Student: The target is an Hpt domain-containing protein from Paracoccaceae.

Target sequence: MIDWAQVRQLQEDVGADEMDEVVELFLDEVDEVMENLATGYEAMAPNDRSAAFHLLKGCASNLGFKTFADQCSQGEDVTKAGNEPDFKVADLVQVYASSKASFMANKVSQLG

Starting binder: LIAELRYIIEQLNNEIYKTFILIKYAVRKGPGMRYTVKELQSIKAELEEAVAEYERMLAAELS

Structure prediction before any mutation:
Amino acid sequence: MIDWAQVRQLQEDVGADEMDEVVELFLDEVDEVMENLATGYEAMAPNDRSAAFHLLKGCASNLGFKTFADQCSQGEDVTKAGNEPDFKVADLVQVYASSKASFMANKVSQLG
Amino acid sequence: LIAELRYIIEQLNNEIYKTFILIKYAVRKGPGMRYTVKELQSIKAELEEAVAEYERMLAAELS
């Protein structure tokens, strides 16, 4: 679910003092894009869907949300191939919620 | 070669989004940040140029 080695790498890159605020900014961006997907995916043009998945994949990868990032990558691939009706946004929403809960529950113990 | 180019492009895109977030952080903090918005924007532009180059290489390999 969470790649904690990647989370620790992000902390090293941005600095321990800055980490909480940087994570907040990552989550703010992902939250906004996920809300747009959850409410408007069916009405979005393919290019807008692809851009959303691309952003989500990039942000999720930095946060170490591995399972979520992999599903965002699948969404991007499906959209580029023209198979976007087969992608289940509800599953992605659930995986994001689970990833965020796991991250928050384990953050203190994993980052020390 | 194709797998290697895809991996490099993926890593560069991850760095681009990290830099994007750091720009937002620098704007929020204002004067006194260690890295300025301008410095971060320059880094992001360099990463974007690198991605464009590797994407051209990948397209050539796939054609």
């Amino acid at each position: 679910m969470i790649d904690w080695a990647q989370v620790r790498q992000l902390q090293e890159d941005v600095g321990a003092d800055e980490m909480d605020e940087v994570v907040e900014l990552f989550l703010d961006e992902v939250d906004e894009v996920m809300e747009n997907l959850a409410t408007g995916y069916e009405a979005m043009a393919p290019n807008d869907r692809s851009a959303a998945f691309h952003l989500l994949k990039g942000c999720a990868s930095n946060l170490g949300f591995k399972t979520f990032a992999d599903q965002c990558s699948q969404g991007e691939d499906v959209t580029k191939a023209g198979n976007e009706p087969d992608f289940k946004v509800a599953d992605l929403v659930q995986v994001y919620a689970s990833s965020k809960a796991s991250f928050m529950a384990n953050k203190v113990s994993q980052l020390g | 070669l194709i797998a290697e180019l895809r991996y490099i492009i993926e890593q560069l895109n991850n760095e681009i989004y990290k830099t994007f977030i750091l720009i937002k952080y620098a704007v929020r903090k204002g004067p006194g940040m260690r890295y300025t918005v301008k410095e971060l924007q320059s880094i992001k532009a360099e990463l974007e140029e690198a991605v464009a180059e590797y994407e051209r290489m990948l397209a050539a390999e796939l054609s």

Tutor: The structures and the effects on binding are all computed rather than measured, so they may be mistaken.

Student: The first round makes the edit A59→E in the binder. What happens?

Tutor: Binding is predicted to stay about the same. Position 59 lies on the binder's second helix, and neither alanine nor glutamate keeps a steady contact with the target. Over on the first helix, binder Y17 picks up a contact with target C59, to no evident benefit. The starting design remains the template, the best so far.

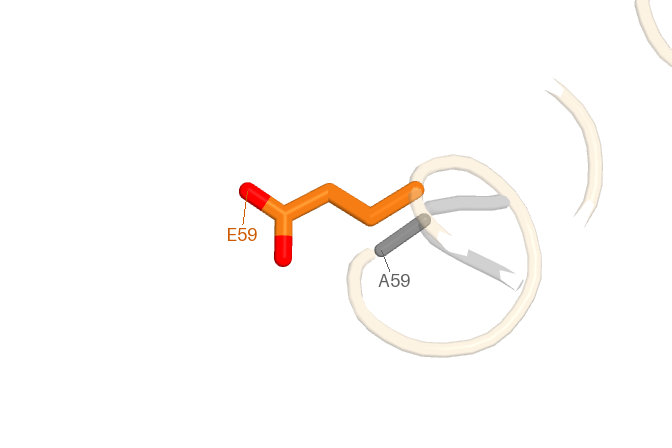
A59→E, with no target residue near enough to draw; close-ups show old side chains in gray, new ones in orange and target residues in blue. Throughout, dashed lines are the polar contacts of just the one model drawn; a bond that most other predictions lack is treated as absent in the text.

Student: What about K29→E, on the first helix?

Tutor: That is expected to hurt badly. Binder K29 forms a salt bridge with target E21, whereas glutamate puts a negative charge beside that same acid. Trading attraction for repulsion probably explains the loss, and the lysine stays.

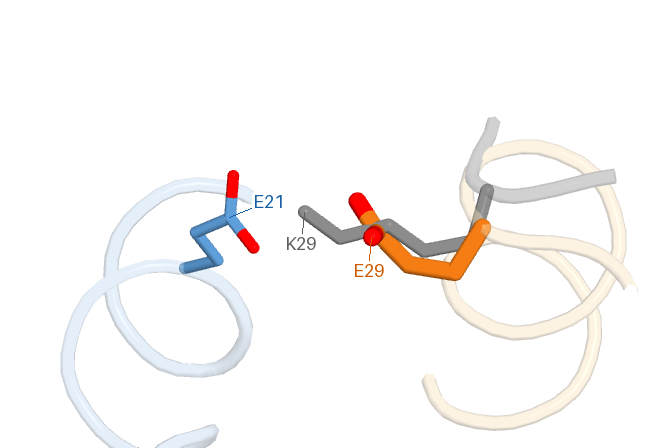
K29→E, shown with target E21.

Student: How does F20→E fare?

Tutor: The modelled interface deteriorates sharply. The ring of binder F20, on the first helix, rests against target E29, but with glutamate the binder has no reliable placement. I would infer that losing a broad packing surface and bringing an acid toward another acid are both costly. The template keeps F20.

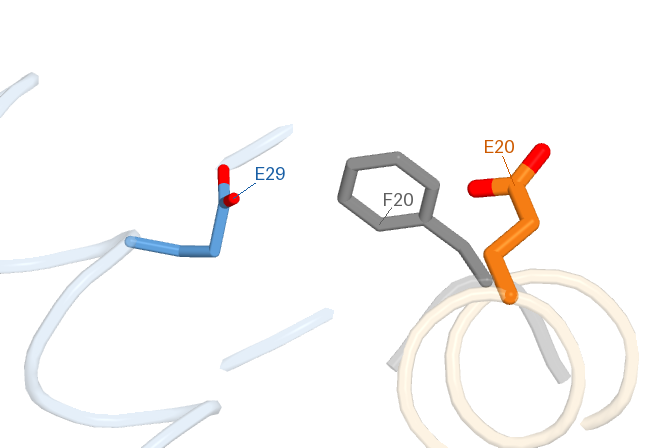
F20→E, with target E29 drawn.

Student: And Y35→G, on the second helix?

Tutor: This design is predicted to bind better, and it becomes the template. Neither the tyrosine nor the glycine has a lasting contact with the target, so the contacts don't explain the gain. Glycine allows backbone shapes that other residues disfavor, which might change how the binder's helices settle, but that is conjecture.

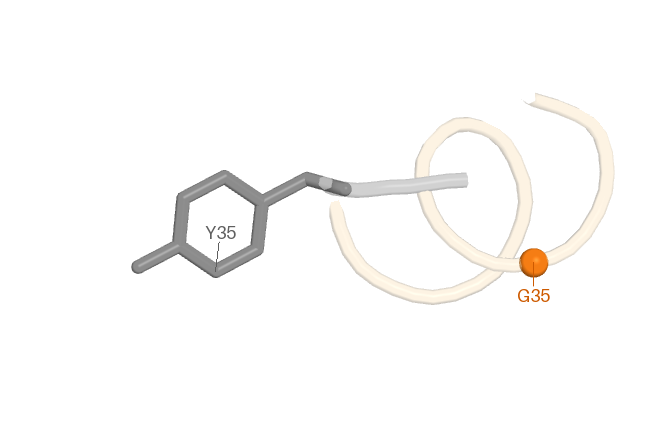
Y35→G, with the old binder laid onto the new pose and no target residue close enough to show.

Student: With G35 in place, what does V27→K do?

Tutor: It is expected to make little difference. Although position 27 is on the first helix, neither valine nor lysine engages the target steadily. An added positive charge presumably needs a partner within reach to be useful. The edit is not kept.

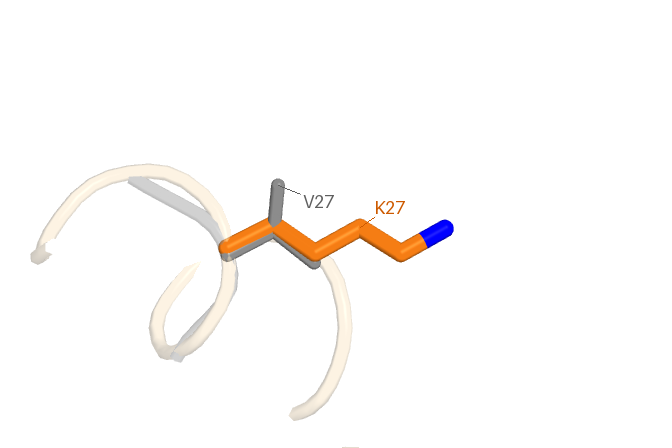
V27→K, with no target residue in drawing range.

Student: The next round tries Y17→R.

Tutor: That variant is predicted to bind far worse. Binder Y17, on the first helix, lies against target H54, L55 and G58. Because glycine has no side chain, it can leave room for a flat ring to approach a helix closely. Arginine is flexible and charged, probably a poor match for that surface, and the complex no longer takes a dependable arrangement. Tyrosine stays.

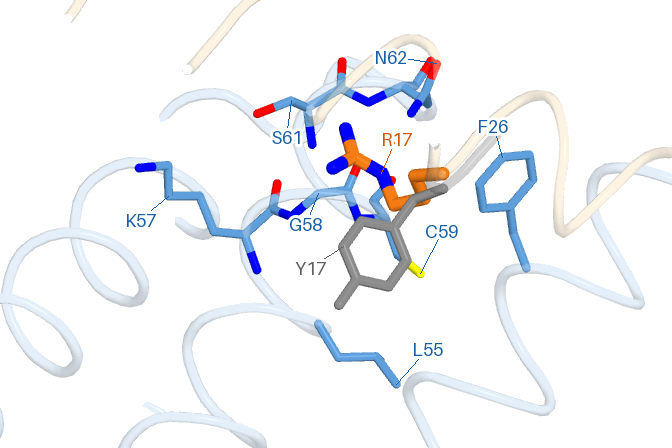
Y17→R laid onto the earlier design's pose, with target residues including F26, L55, G58 and N62.

Student: What about Y17→W?

Tutor: The modelled interface holds about level. Tryptophan covers target H54, L55 and G58 as tyrosine does, and adds a hydrogen bond to the backbone of H54. Binder K18 also gains contact with target F26. The site seems to have room for a larger aromatic group, but the extra contacts bring no clear advantage, so the template is unchanged.

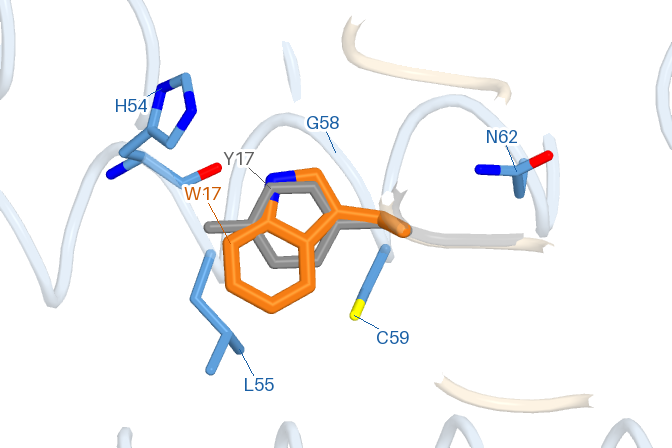
Y17→W beside target H54, L55, G58, C59 and N62.

Student: And Y17→G?

Tutor: It is expected to hurt a great deal. Where the tyrosine ring lies across target H54, L55 and G58, glycine only grazes target F26, G58 and N62. Binder F20 now reaches target L55, but that evidently doesn't compensate. Losing the ring is the likely cause, and glycine may also loosen the helix. We keep Y17.

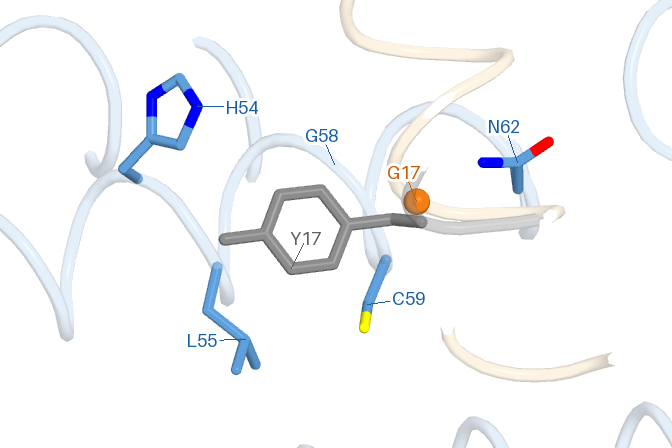
Y17→G, shown with target H54, L55, G58, C59 and N62.

Student: How does Y17→F compare with the template?

Tutor: Predicted binding is essentially unchanged. Phenylalanine lacks the hydroxyl but meets the same target residues, H54, L55 and G58. Since all three aromatics perform alike while arginine and glycine fall far behind, the ring appears to be what matters here. The template retains tyrosine.

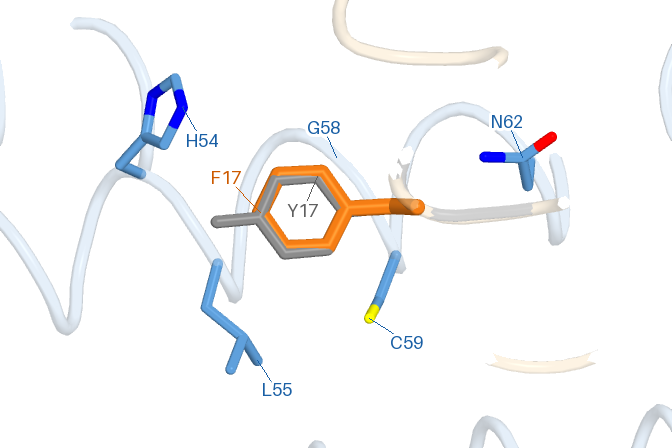
Y17→F, with target H54, L55, G58, C59 and N62 around it.

Student: Moving back along the first helix, what does E10→V give?

Tutor: It is expected neither to help nor to hurt. Binder position 10 has no persistent target contact as either glutamate or valine. Nearby, binder N13 loses its contact with target H54, which suggests that this contact contributes little. E10 stays.

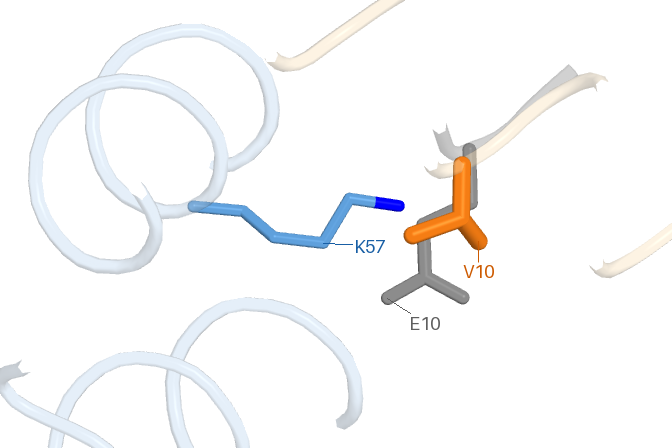
E10→V, with target K57 drawn.

Student: What comes of Q41→E?

Tutor: The modelled interface is much as before. This edit swaps an amide for an acid of similar size on the second helix, and neither holds a contact with the target. The new charge is probably too remote to matter, and it is not carried forward.

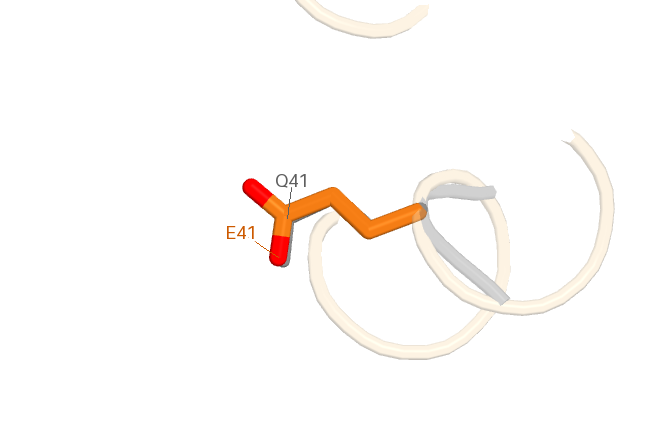
Q41→E, with no target residue close enough to appear.

Student: And L5→I, near the start of the first helix?

Tutor: The binder is predicted to bind about as well as the template. Leucine and isoleucine are both hydrophobic and differ only in where they branch, and neither makes steady contact with the target here. Leucine remains.

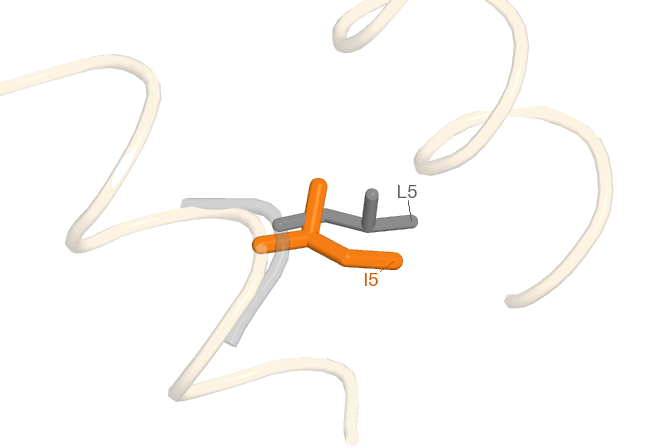
L5→I, with no target residue nearby to draw.

Student: This round has N13→Q. What is the result?

Tutor: That one is predicted to bind worse. Binder N13, on the first helix, sits against target H54, and glutamine does too, so the contacts offer no explanation. The longer side chain may be harder to accommodate, though that is only a guess. The edit is dropped.

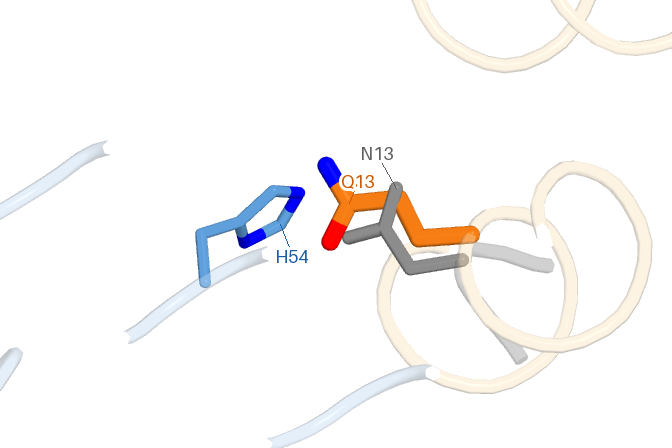
N13→Q next to target H54.

Student: What about R28→E?

Tutor: The modelled interface deteriorates. In the template, binder R28 on the first helix leans on target E21 and forms salt bridges with target E21 and E24. Glutamate loses those and just brushes target L25. As at binder position 29, a negative charge seems ill suited to this acidic stretch, so arginine stays.

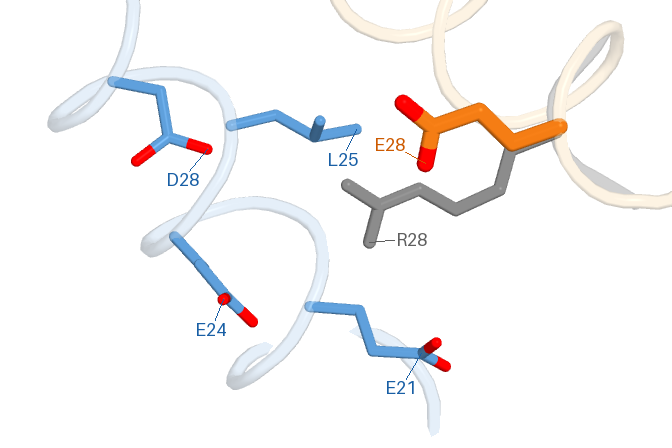
R28→E, with target E21, E24, L25 and D28.

Student: Back at position 13, how does N13→T do?

Tutor: No real change in binding is expected. Threonine makes only a glancing contact with target H54, where asparagine rests against it. Glutamine keeps that contact and fares worse, while threonine nearly gives it up at no apparent cost, so touching H54 doesn't seem to decide the outcome at this position. The template keeps N13.

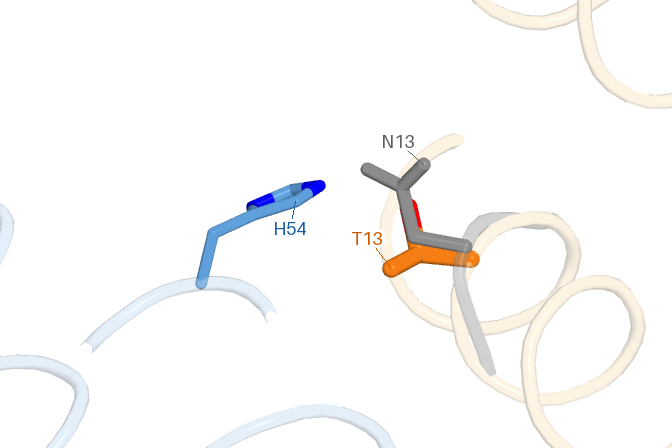
N13→T, shown with target H54.

Student: And its neighbor, with N14→I?

Tutor: This edit is expected to help, and it joins G35 in the new template. Binder N14 has a backbone hydrogen bond with target N62. Isoleucine preserves that bond and also settles against target S61, while binder N13 loses touch with target H54. The likely gain is the added packing, from a nonpolar side chain that is easier to bury than an amide.

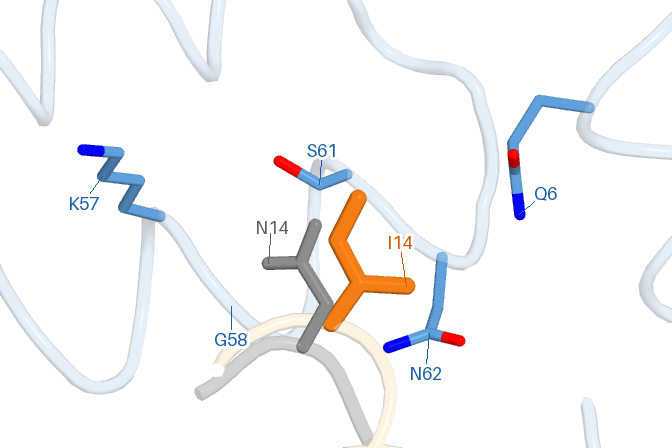
N14→I among target Q6, K57, G58, S61 and N62.

Student: What does V27→K do on this new template?

Tutor: Once again, predicted binding hardly moves. Neither residue at position 27 finds a steady partner on the target. Binder Y17 gains a contact with target C59, as it does with A59→E, and again no benefit shows. Valine stays.

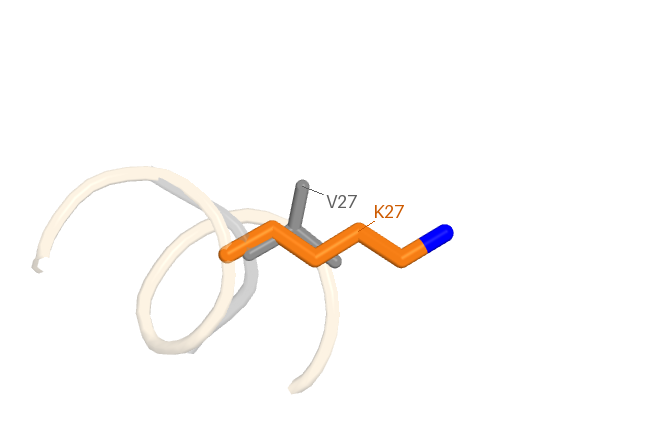
V27→K on the template carrying I14, with no target residue near enough to draw.

Student: How about R28→K?

Tutor: The modelled interface neither improves nor deteriorates appreciably. Lysine keeps the salt bridge to target E21, though it gives up arginine's packing on that residue and the bridge to target E24. Set beside the glutamate result, this suggests that positive charge matters more here than arginine's particular shape. R28 remains in the template.

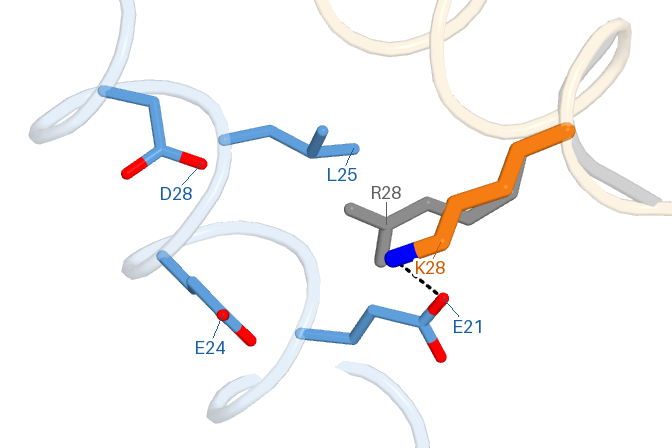
R28→K, with target E21, E24, L25 and D28.

Student: And I21→W?

Tutor: It is predicted to bind much worse. Binder I21, on the first helix, nestles against target L25 and F26, a hydrophobic patch. With tryptophan, no trustworthy arrangement of the complex emerges. Tryptophan is hydrophobic too, so its bulk is the probable trouble, and the edit is not kept.

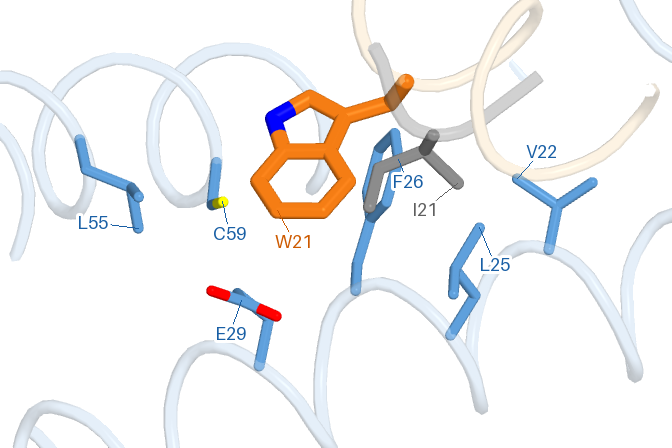
I21→W, with target V22, L25, F26, E29, L55 and C59.

Student: Which design comes out best overall?

Tutor: The one carrying Y35→G and N14→I. It is predicted to bind far better than the starting design, and its interface is modelled with confidence.

Final binder: LIAELRYIIEQLNIEIYKTFILIKYAVRKGPGMRGTVKELQSIKAELEEAVAEYERMLAAELS

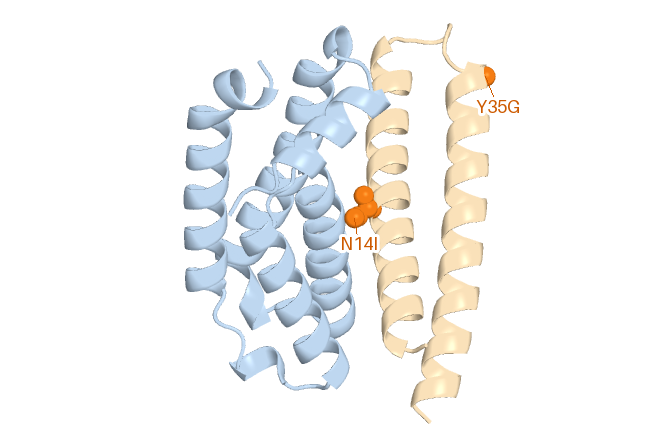
The whole final complex, with the target in pale blue, the binder in pale orange and the side chains that differ from the start as orange spheres.

Student: So what does this target want from a binder?

Tutor: The predictions favor one helix laid against the target's helices, with nonpolar packing flanked by positive charges. They favor an aromatic ring at binder position 17, over target H54, L55 and G58, and tyrosine, phenylalanine and tryptophan serve about equally. They also favor isoleucine at binder 14 against target S61, phenylalanine at 20 against target E29, and a moderately sized hydrophobic residue such as isoleucine at 21 against target L25 and F26.

Facing the acidic stretch around target E21 and E24, the preference is for arginine or lysine at binder 28 and lysine at 29. Binder K18 and K24 pair with target D13 and E29 in the same way, binder L22 meets target V14, and binder Y25 lies on target E18, E21 and L25, though no round tests those positions. Away from the interface, glycine at binder 35 is favored for reasons the contacts don't reveal, while the other edits out of the target's reach change little.

The predictions argue against glutamate at binder 20, 28 or 29, arginine or glycine at 17, the bulk of tryptophan at 21, and glutamine at 13.